# Editing a minibinder against a Pseudoalteromonas MalT-like TPR protein

The target is a MalT-like TPR region domain-containing protein from Pseudoalteromonas, possibly a single domain of it.

Target sequence: MKYLIYLIGLLLFNNGSTYATEKHDLTFSSESERIKYLALNYPDQALNYFKENQKKLLEQNSEQTVSIYSSVLAAASSVGDIKLVEDIAKLLSDPRLVPYSRHFRFTIVNVIGVSYRFNGQFDDAVITYKCALKHARNNVEKMTSKVNLSIAYRMNKQPAISFQILQSIDEAILSGRRKAGLLVVTGNTAIVLDKPKEAISYFIAARQHYLKDLHHRNAARVTVNLLGAALIARRAEVYEKYRKKLTSAYEAYLPKSDQLYLQWLDLMHDSVKSNVVADKTLEYTKTHVVRLLKEGYTEPVRKLLQSLNAEFLMPEMHKKSLMNMALHSGLAKPWCQDL

Starting minibinder: MTLKKNPRRDFDFDLWGYFDDNPLFDLLDQLDDDEELLENLIKVLIDLIESGDDSPETRKKIIETIIDIIITIGQIIKVTKKIRKTVKEERAKQ

Co-folded model of the target and the binder:
Amino acid sequence: MKYLIYLIGLLLFNNGSTYATEKHDLTFSSESERIKYLALNYPDQALNYFKENQKKLLEQNSEQTVSIYSSVLAAASSVGDIKLVEDIAKLLSDPRLVPYSRHFRFTIVNVIGVSYRFNGQFDDAVITYKCALKHARNNVEKMTSKVNLSIAYRMNKQPAISFQILQSIDEAILSGRRKAGLLVVTGNTAIVLDKPKEAISYFIAARQHYLKDLHHRNAARVTVNLLGAALIARRAEVYEKYRKKLTSAYEAYLPKSDQLYLQWLDLMHDSVKSNVVADKTLEYTKTHVVRLLKEGYTEPVRKLLQSLNAEFLMPEMHKKSLMNMALHSGLAKPWCQDL
Amino acid sequence: MTLKKNPRRDFDFDLWGYFDDNPLFDLLDQLDDDEELLENLIKVLIDLIESGDDSPETRKKIIETIIDIIITIGQIIKVTKKIRKTVKEERAKQ
């Protein structure tokens, strides 16, 4: 049985057409397109590719060079390489590149804002995203800036402002994937506003939109958000319903951070039902909570622990202990002189 | 062989930090996801069969997994055809 299933899989992938084994090599028409795509979802691979091919990549014309550096900036932000973020931002601000960097202004400013947010520098993120919004040239850039600004305000303990910004976004211009993404961010903001039942509704709607368009990875990921909201809302029946839908194949889809969080939620599910934190759950929480906070789960972890009178399990976290070093303020200034 | 997507350090998990409207990238992103799902489903099916568990519950899971594999293969074929069409159209413009 095992070997037959493997053989069938190999035959289906190798017989008579260009299957996934050739897709990336045959698809990209340029090096800048290749590294841009890798930076979206494979930031470590984008950085390795850049490091191994730096001479080849930098022999391109100035517009290609700016495009490549913008992609490296995004990848560095995603992996949390603070020094590389600053080094690339300096390179992009070179006067010889400035005429070309204006074409990529939104991308550069937006990614710097994301870097500040990932590094916990939420005041700098808000300033940077306001610049991105001011220079937005189309509805997609305007919406992206508003969503990112709302996330920064939420994380900066201003969730009411965050929600107001989200309500200002015209959903009629959104594609199914972006509409679902807006619902995810809105649900996360509802959690911080102590509206977990509304968050459940936002996450269910997001999940339905992802599944309608067959975006199974994002449907699995938002199911994790939904499960957290269900526990915060004391809706164990909602948790059980949607936990069953997150089967082993879809659970394996989740990033490692989501898998750790989901394992914690399963233990907390027992605690919510009994209203007592068992020793097993206590030990798991103590072992993993610092990592969960560093990976971006602070808000739902705090809310769930608060709901169980277990907030004492939240470690005292210094800004330095959540990140290794601070980014200098004003990294986006060369593209934001009007602010 | 499929590329394994790295986890994003973000509970919002969306691509709001770096986004490109290139429709070819959206199709490749979906194909990468579908192929990873197929690999996960095949691994789950193998594990269920090798468990030796003959219960009605395990038999139902095996059938459901096989159905999901068939659906996923169909989607991979559909997305691959769209990618080929999009690449052909882009190269014809050059």

All structures and effects on binding described here are computed predictions, and none has been measured.

## Step 1: D10G+F11Q+L28M

With D10G+F11Q+L28M, the modelled interaction gets stronger. In the binder's N-terminal loop, Gly10 gives up a salt bridge to target Arg117 and makes a backbone hydrogen bond to Arg221. Gln11 loses the phenylalanine's packing on target Tyr261 but adds hydrogen bonds to Asn188 and Asn225, suitably polar partners. In the first helix, Met28 extends the leucine's contacts to target His24 and Thr27. The edits cannot be credited separately, and together they form the new parent sequence.

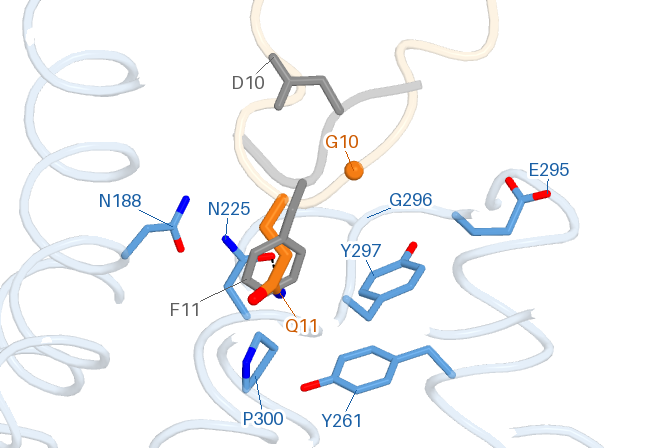
F11Q and D10G near target Asn188, Asn225 and Tyr297, with old side chains in gray, new ones in orange and target residues in blue. Each close-up shows one of several predicted models, with close polar atoms joined by dashes; some don't hold up in repeat predictions, and the text doesn't count them.

## Step 2: G17F+Y18F+V44I

G17F+Y18F+V44I leaves the modelled interaction about the same, and is not kept. In the loop, Phe17 trades a backbone hydrogen bond to target Asn110 for packing on Val147 and Arg178. Phe18 loses the tyrosine's contacts with target Leu40, Ala74 and Val111, so gain and loss may cancel. Ile44, like valine, rests on target Ala249.

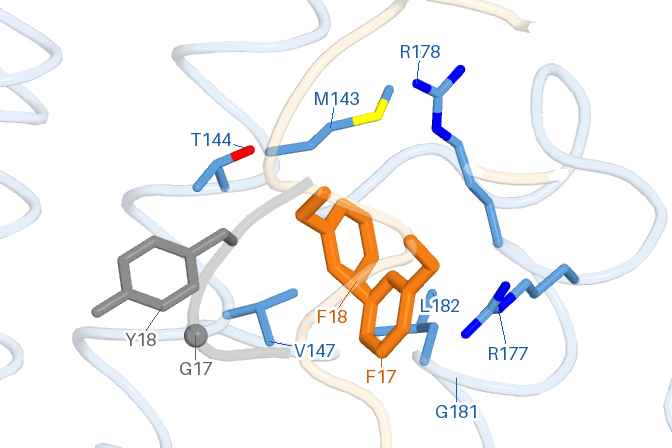
Y18F and G17F near target Thr144, Val147 and Arg178, with the old binder laid onto the new pose.

## Step 3: Q11E+D14E+M28L

After Q11E+D14E+M28L, the modelled interaction gets weaker, so the parent sequence stays. Glu11 gains a salt bridge to target Arg154, but loses the side-chain hydrogen bond to Asn225 and sits near Glu299, which may repel it. Glu14 keeps the aspartate's bonds to target Arg177 and Tyr210 and adds Asn218. Leu28 no longer reaches target Lys23 or His24. No single edit can be blamed.

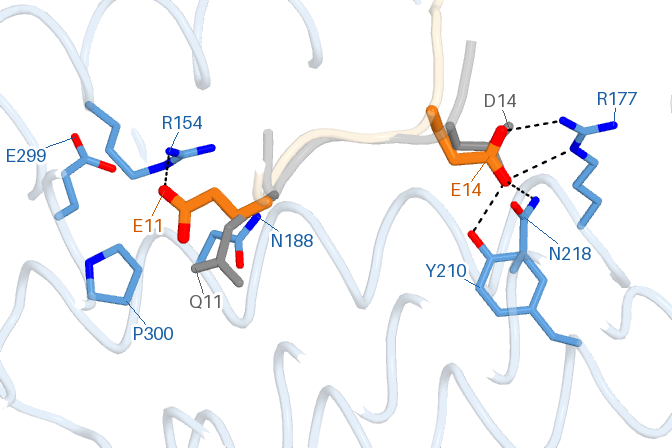
Q11E and D14E near target Arg154, Arg177, Tyr210 and Glu299.

## Step 4: V44T

V44T makes no appreciable difference to the modelled interaction and is dropped. Valine in the first helix packs against target Ala249, whereas the more polar threonine finds no lasting partner. This small hydrophobic contact appears dispensable.

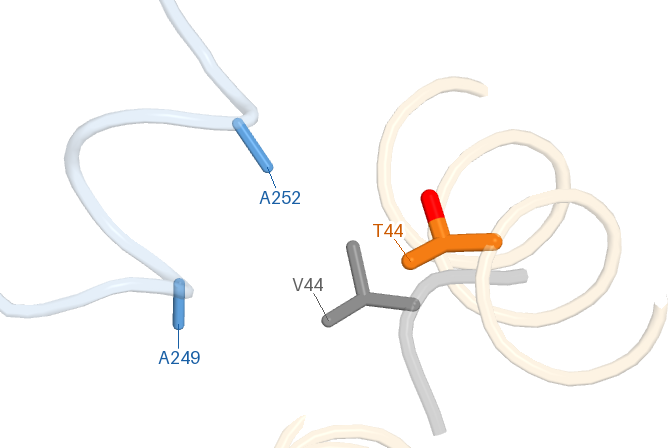
V44T beside target Ala249 and Ala252.

## Step 5: D12T

The edit D12T weakens the modelled interaction and is discarded. The binder's Asp12 forms a salt bridge with target Arg154, hydrogen-bonds to Asn188 and lies against Ile151. Neutral, branched threonine does none of this, only grazing target Arg221, Asn225 and Asp258. The carboxylate probably helps anchor the loop.

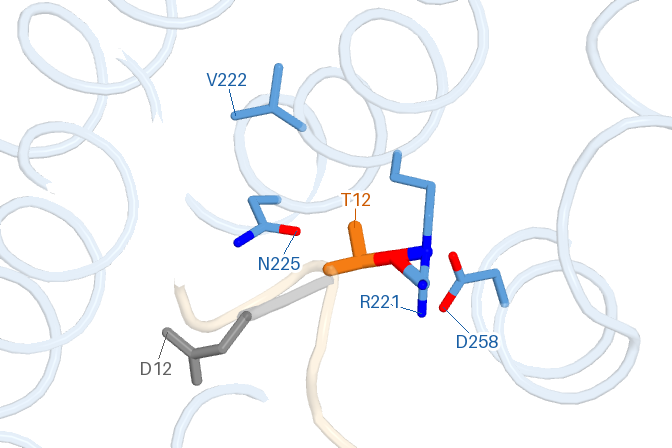
D12T near target Arg221, Asn225 and Asp258, with the old binder laid onto the new pose.

## Step 6: L3F+Q11Y+D12N

L3F+Q11Y+D12N gives a weaker modelled interaction, and the parent sequence stands. Phe3 retains target Tyr42 and Gln45 but loses Ala20. Tyr11 packs at the glutamine's site without its hydrogen bonds. Asn12, similar to aspartate in shape but uncharged, loses the salt bridge to target Arg154. That fits a need for charge at position 12, although the other edits may contribute.

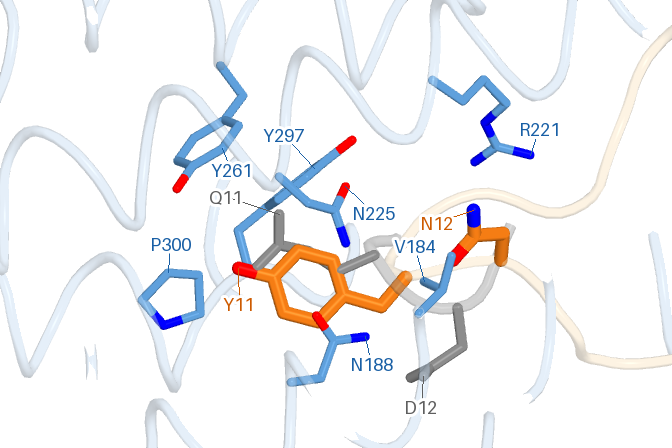
Q11Y and D12N near target Asn188, Asn225 and Tyr297.

## Step 7: L3W+Q11W+Q30M

The modelled interaction holds roughly level with L3W+Q11W+Q30M, which is not adopted. Trp3 spreads onto target Ser17, His24 and Leu38. Trp11 keeps its backbone hydrogen bonds, reaches target Ile191 and Val192, and hydrogen-bonds to Glu299. Met30, in the first helix, cannot make the glutamine's hydrogen bonds to the target backbone at Asp213 and Leu214. The broader packing brings no net predicted gain.

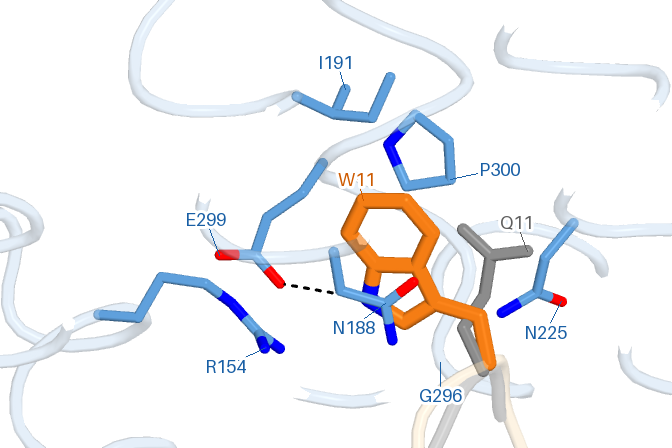
Q11W near target Asn188, Ile191, Asn225 and Glu299.

## Step 8: D34S

With D34S, the modelled interaction gets stronger, and this design becomes the parent sequence. Aspartate and serine at this first-helix position both merely brush target Leu214 and His216, so direct contacts do not explain the gain. Removing a charge that has no salt-bridge partner may help. Farther away, binder Leu15 now packs on target Phe118, and Arg8 hydrogen-bonds to the backbone of target Leu40, while some contacts of binder Asn6 and Pro7 disappear.

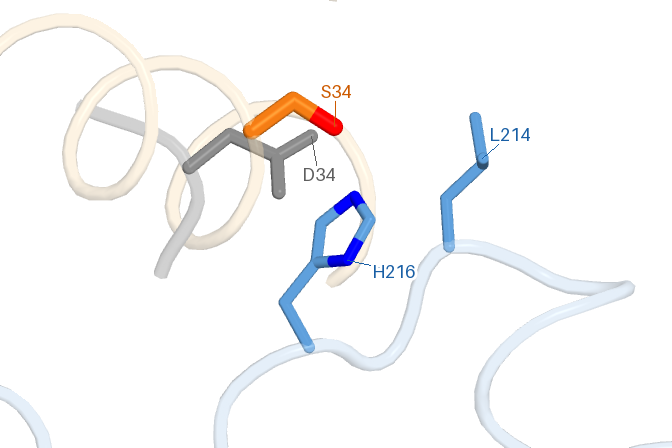
D34S beside target Leu214 and His216.

## Step 9: K5D

K5D leaves the modelled interaction essentially unchanged and is not carried forward. The loop's Lys5 lies against target Asn41, Tyr42 and the like-charged Arg217. Aspartate leaves these neighbors and only skims target Lys256. Relief from repulsion may offset the lost packing.

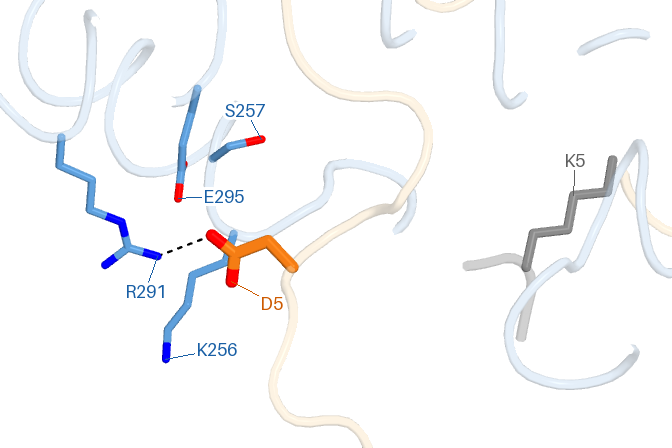
K5D near target Lys256 and Glu295, with the old binder laid onto the new pose.

## Step 10: Q75I

The modelled interaction gets weaker with Q75I, so the edit is dropped. Gln75, in the binder's second helix, packs on target Leu214 and hydrogen-bonds to His216. Isoleucine touches both, but its hydrocarbon side chain cannot hydrogen-bond. That loss is a plausible cause, though contacts also shift elsewhere.

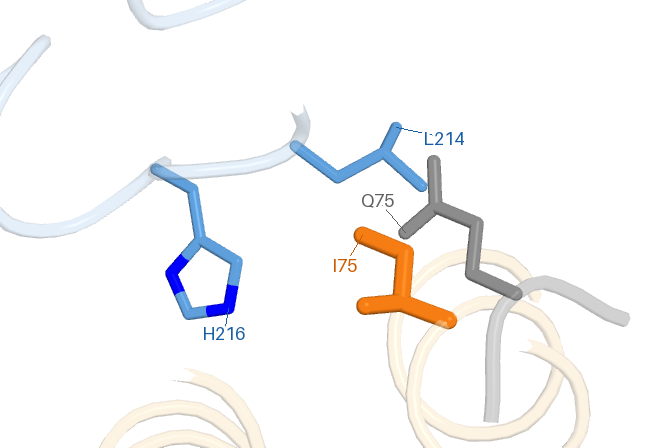
Q75I beside target Leu214 and His216.

## Step 11: L41F

L41F has little effect on the modelled interaction, and the parent sequence remains. Leucine and phenylalanine in the first helix both rest on target Ala249, and the larger ring finds no additional partner.

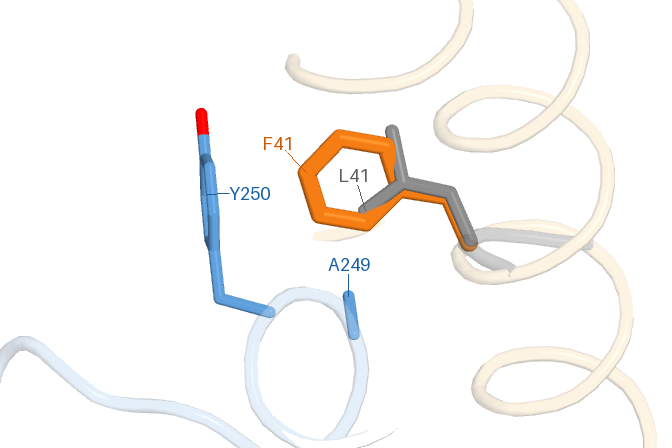
L41F beside target Ala249 and Tyr250.

## Step 12: K5R

With K5R, the modelled interaction is about as strong as before, and the edit is left out. Arginine preserves the lysine's packing and adds hydrogen bonds to target Asn41 and Tyr42, but remains near the positive Arg217. Binder Asn6 meanwhile loses its backbone hydrogen bond to target Asn41, possibly offsetting the new bonds.

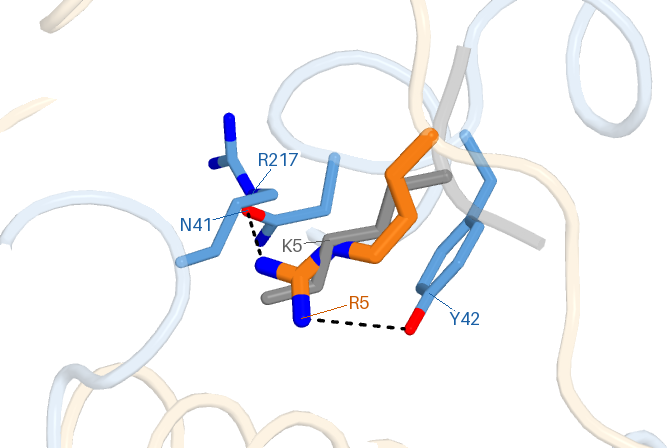
K5R near target Asn41, Tyr42 and Arg217.

## Step 13: D26T

D26T neither strengthens nor weakens the modelled interaction noticeably, and is not kept. Asp26 in the first helix hydrogen-bonds to target His215, which threonine hardly reaches. The bond seems to contribute little.

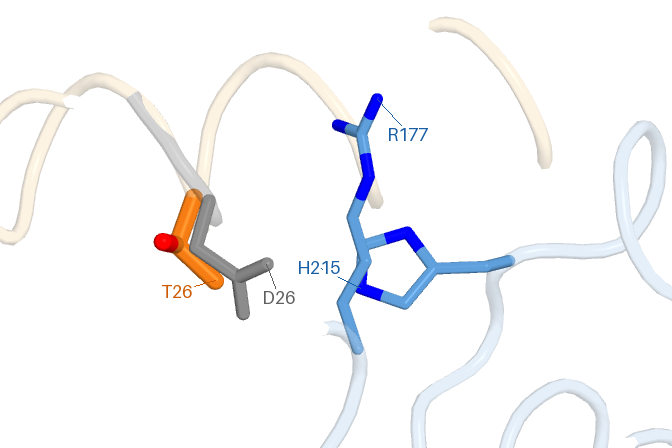
D26T near target Arg177 and His215.

## Step 14: D14H+L24K+D26L

Under D14H+L24K+D26L, the modelled interaction stays much the same, as does the parent sequence. His14 replaces the salt bridge to target Arg177 with a hydrogen bond and keeps the bond to Tyr210. Lys24 retains the leucine's packing on target Thr27 and Phe28 and adds a salt bridge to Glu33. Leu26 loses the hydrogen bond to target His215. These exchanges may balance out.

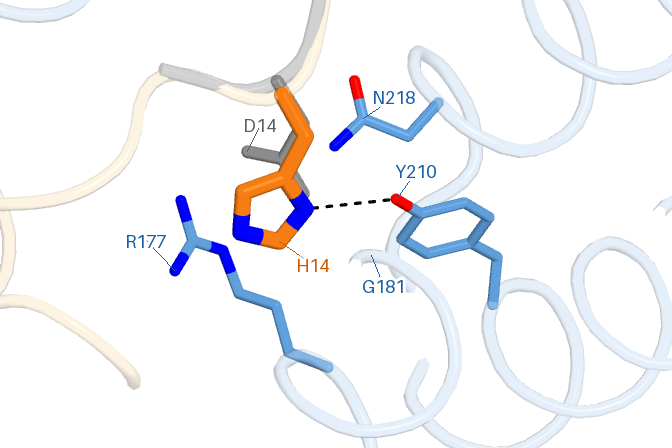
D14H near target Arg177, Gly181 and Tyr210.

## Step 15: Q11N

Q11N produces no clear change in the modelled interaction and is not adopted. The shorter asparagine loses the side-chain hydrogen bond to target Asn225 and the packing on Tyr297 and Pro300. Its backbone still bonds to target Asn188 and Asn225, suggesting that the glutamine's side-chain contacts are not essential.

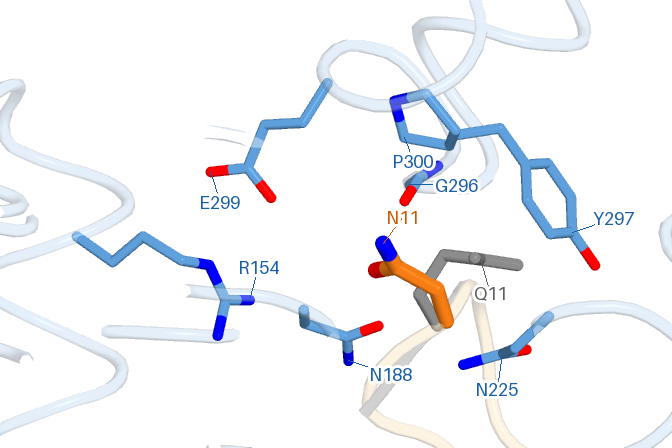
Q11N near target Asn188, Asn225, Tyr297 and Pro300.

## Step 16: W16Y

The modelled interaction is about equal after W16Y, and the edit is not retained. The loop's Trp16 packs on target Met143, Thr144, Val147, Arg178, Gly181 and Leu182, with a backbone hydrogen bond to Asn148. Tyrosine keeps only Arg178. The contacts do not explain why so large a loss is tolerated.

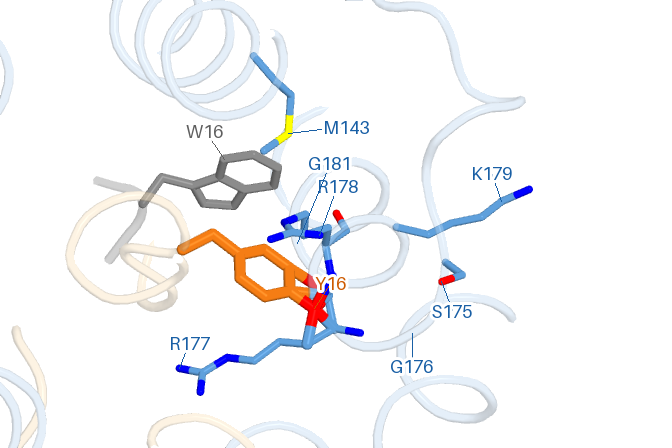
W16Y near target Met143, Arg178 and Gly181.

## The resulting design

The best design is that of step 8, carrying D10G+F11Q+L28M+D34S. Its modelled interaction is far stronger than the starting design's, and its interface is predicted with confidence.

Final sequence: MTLKKNPRRGQDFDLWGYFDDNPLFDLMDQLDDSEELLENLIKVLIDLIESGDDSPETRKKIIETIIDIIITIGQIIKVTKKIRKTVKEERAKQ

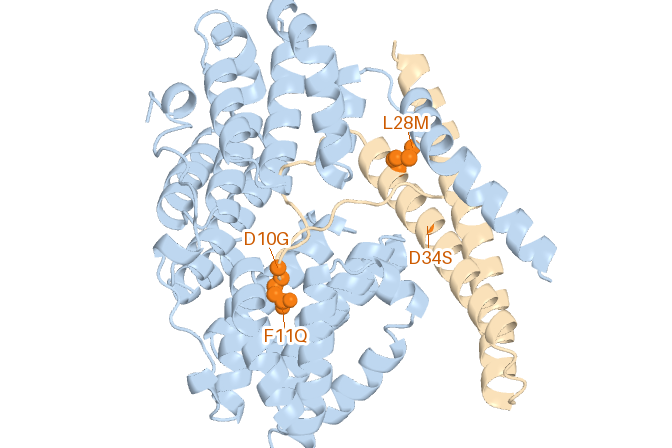
The whole final complex, with the target in pale blue, the binder in pale orange and side chains that differ from the start as orange spheres.

## What the target wants from a binder

The predictions favor a loop anchored by Asp12 against target Arg154 and Asn188, and a hydrogen-bonding side chain such as Gln75 facing target His216. They also favor Gly10, Gln11 and Met28 as a set, and serine over aspartate at position 34. Position 11 tolerates asparagine, which keeps the backbone bonds to target Asn188 and Asn225.

Other modelled contacts were never tested by substitution. Binder Phe13 packs among target Val184, Tyr210 and Val222, and Phe25 against target Phe28 and Tyr37. Acidic side chains at binder positions 20, 21, 32 and 36 pair with target Lys36, Arg178, Lys23 and Arg217, respectively.

The predictions argue against neutralizing position 12 or placing a purely hydrophobic residue at 75. Enlarging side chains to add packing, whether at 41 alone or at 3 and 11 in combination, brings no predicted benefit.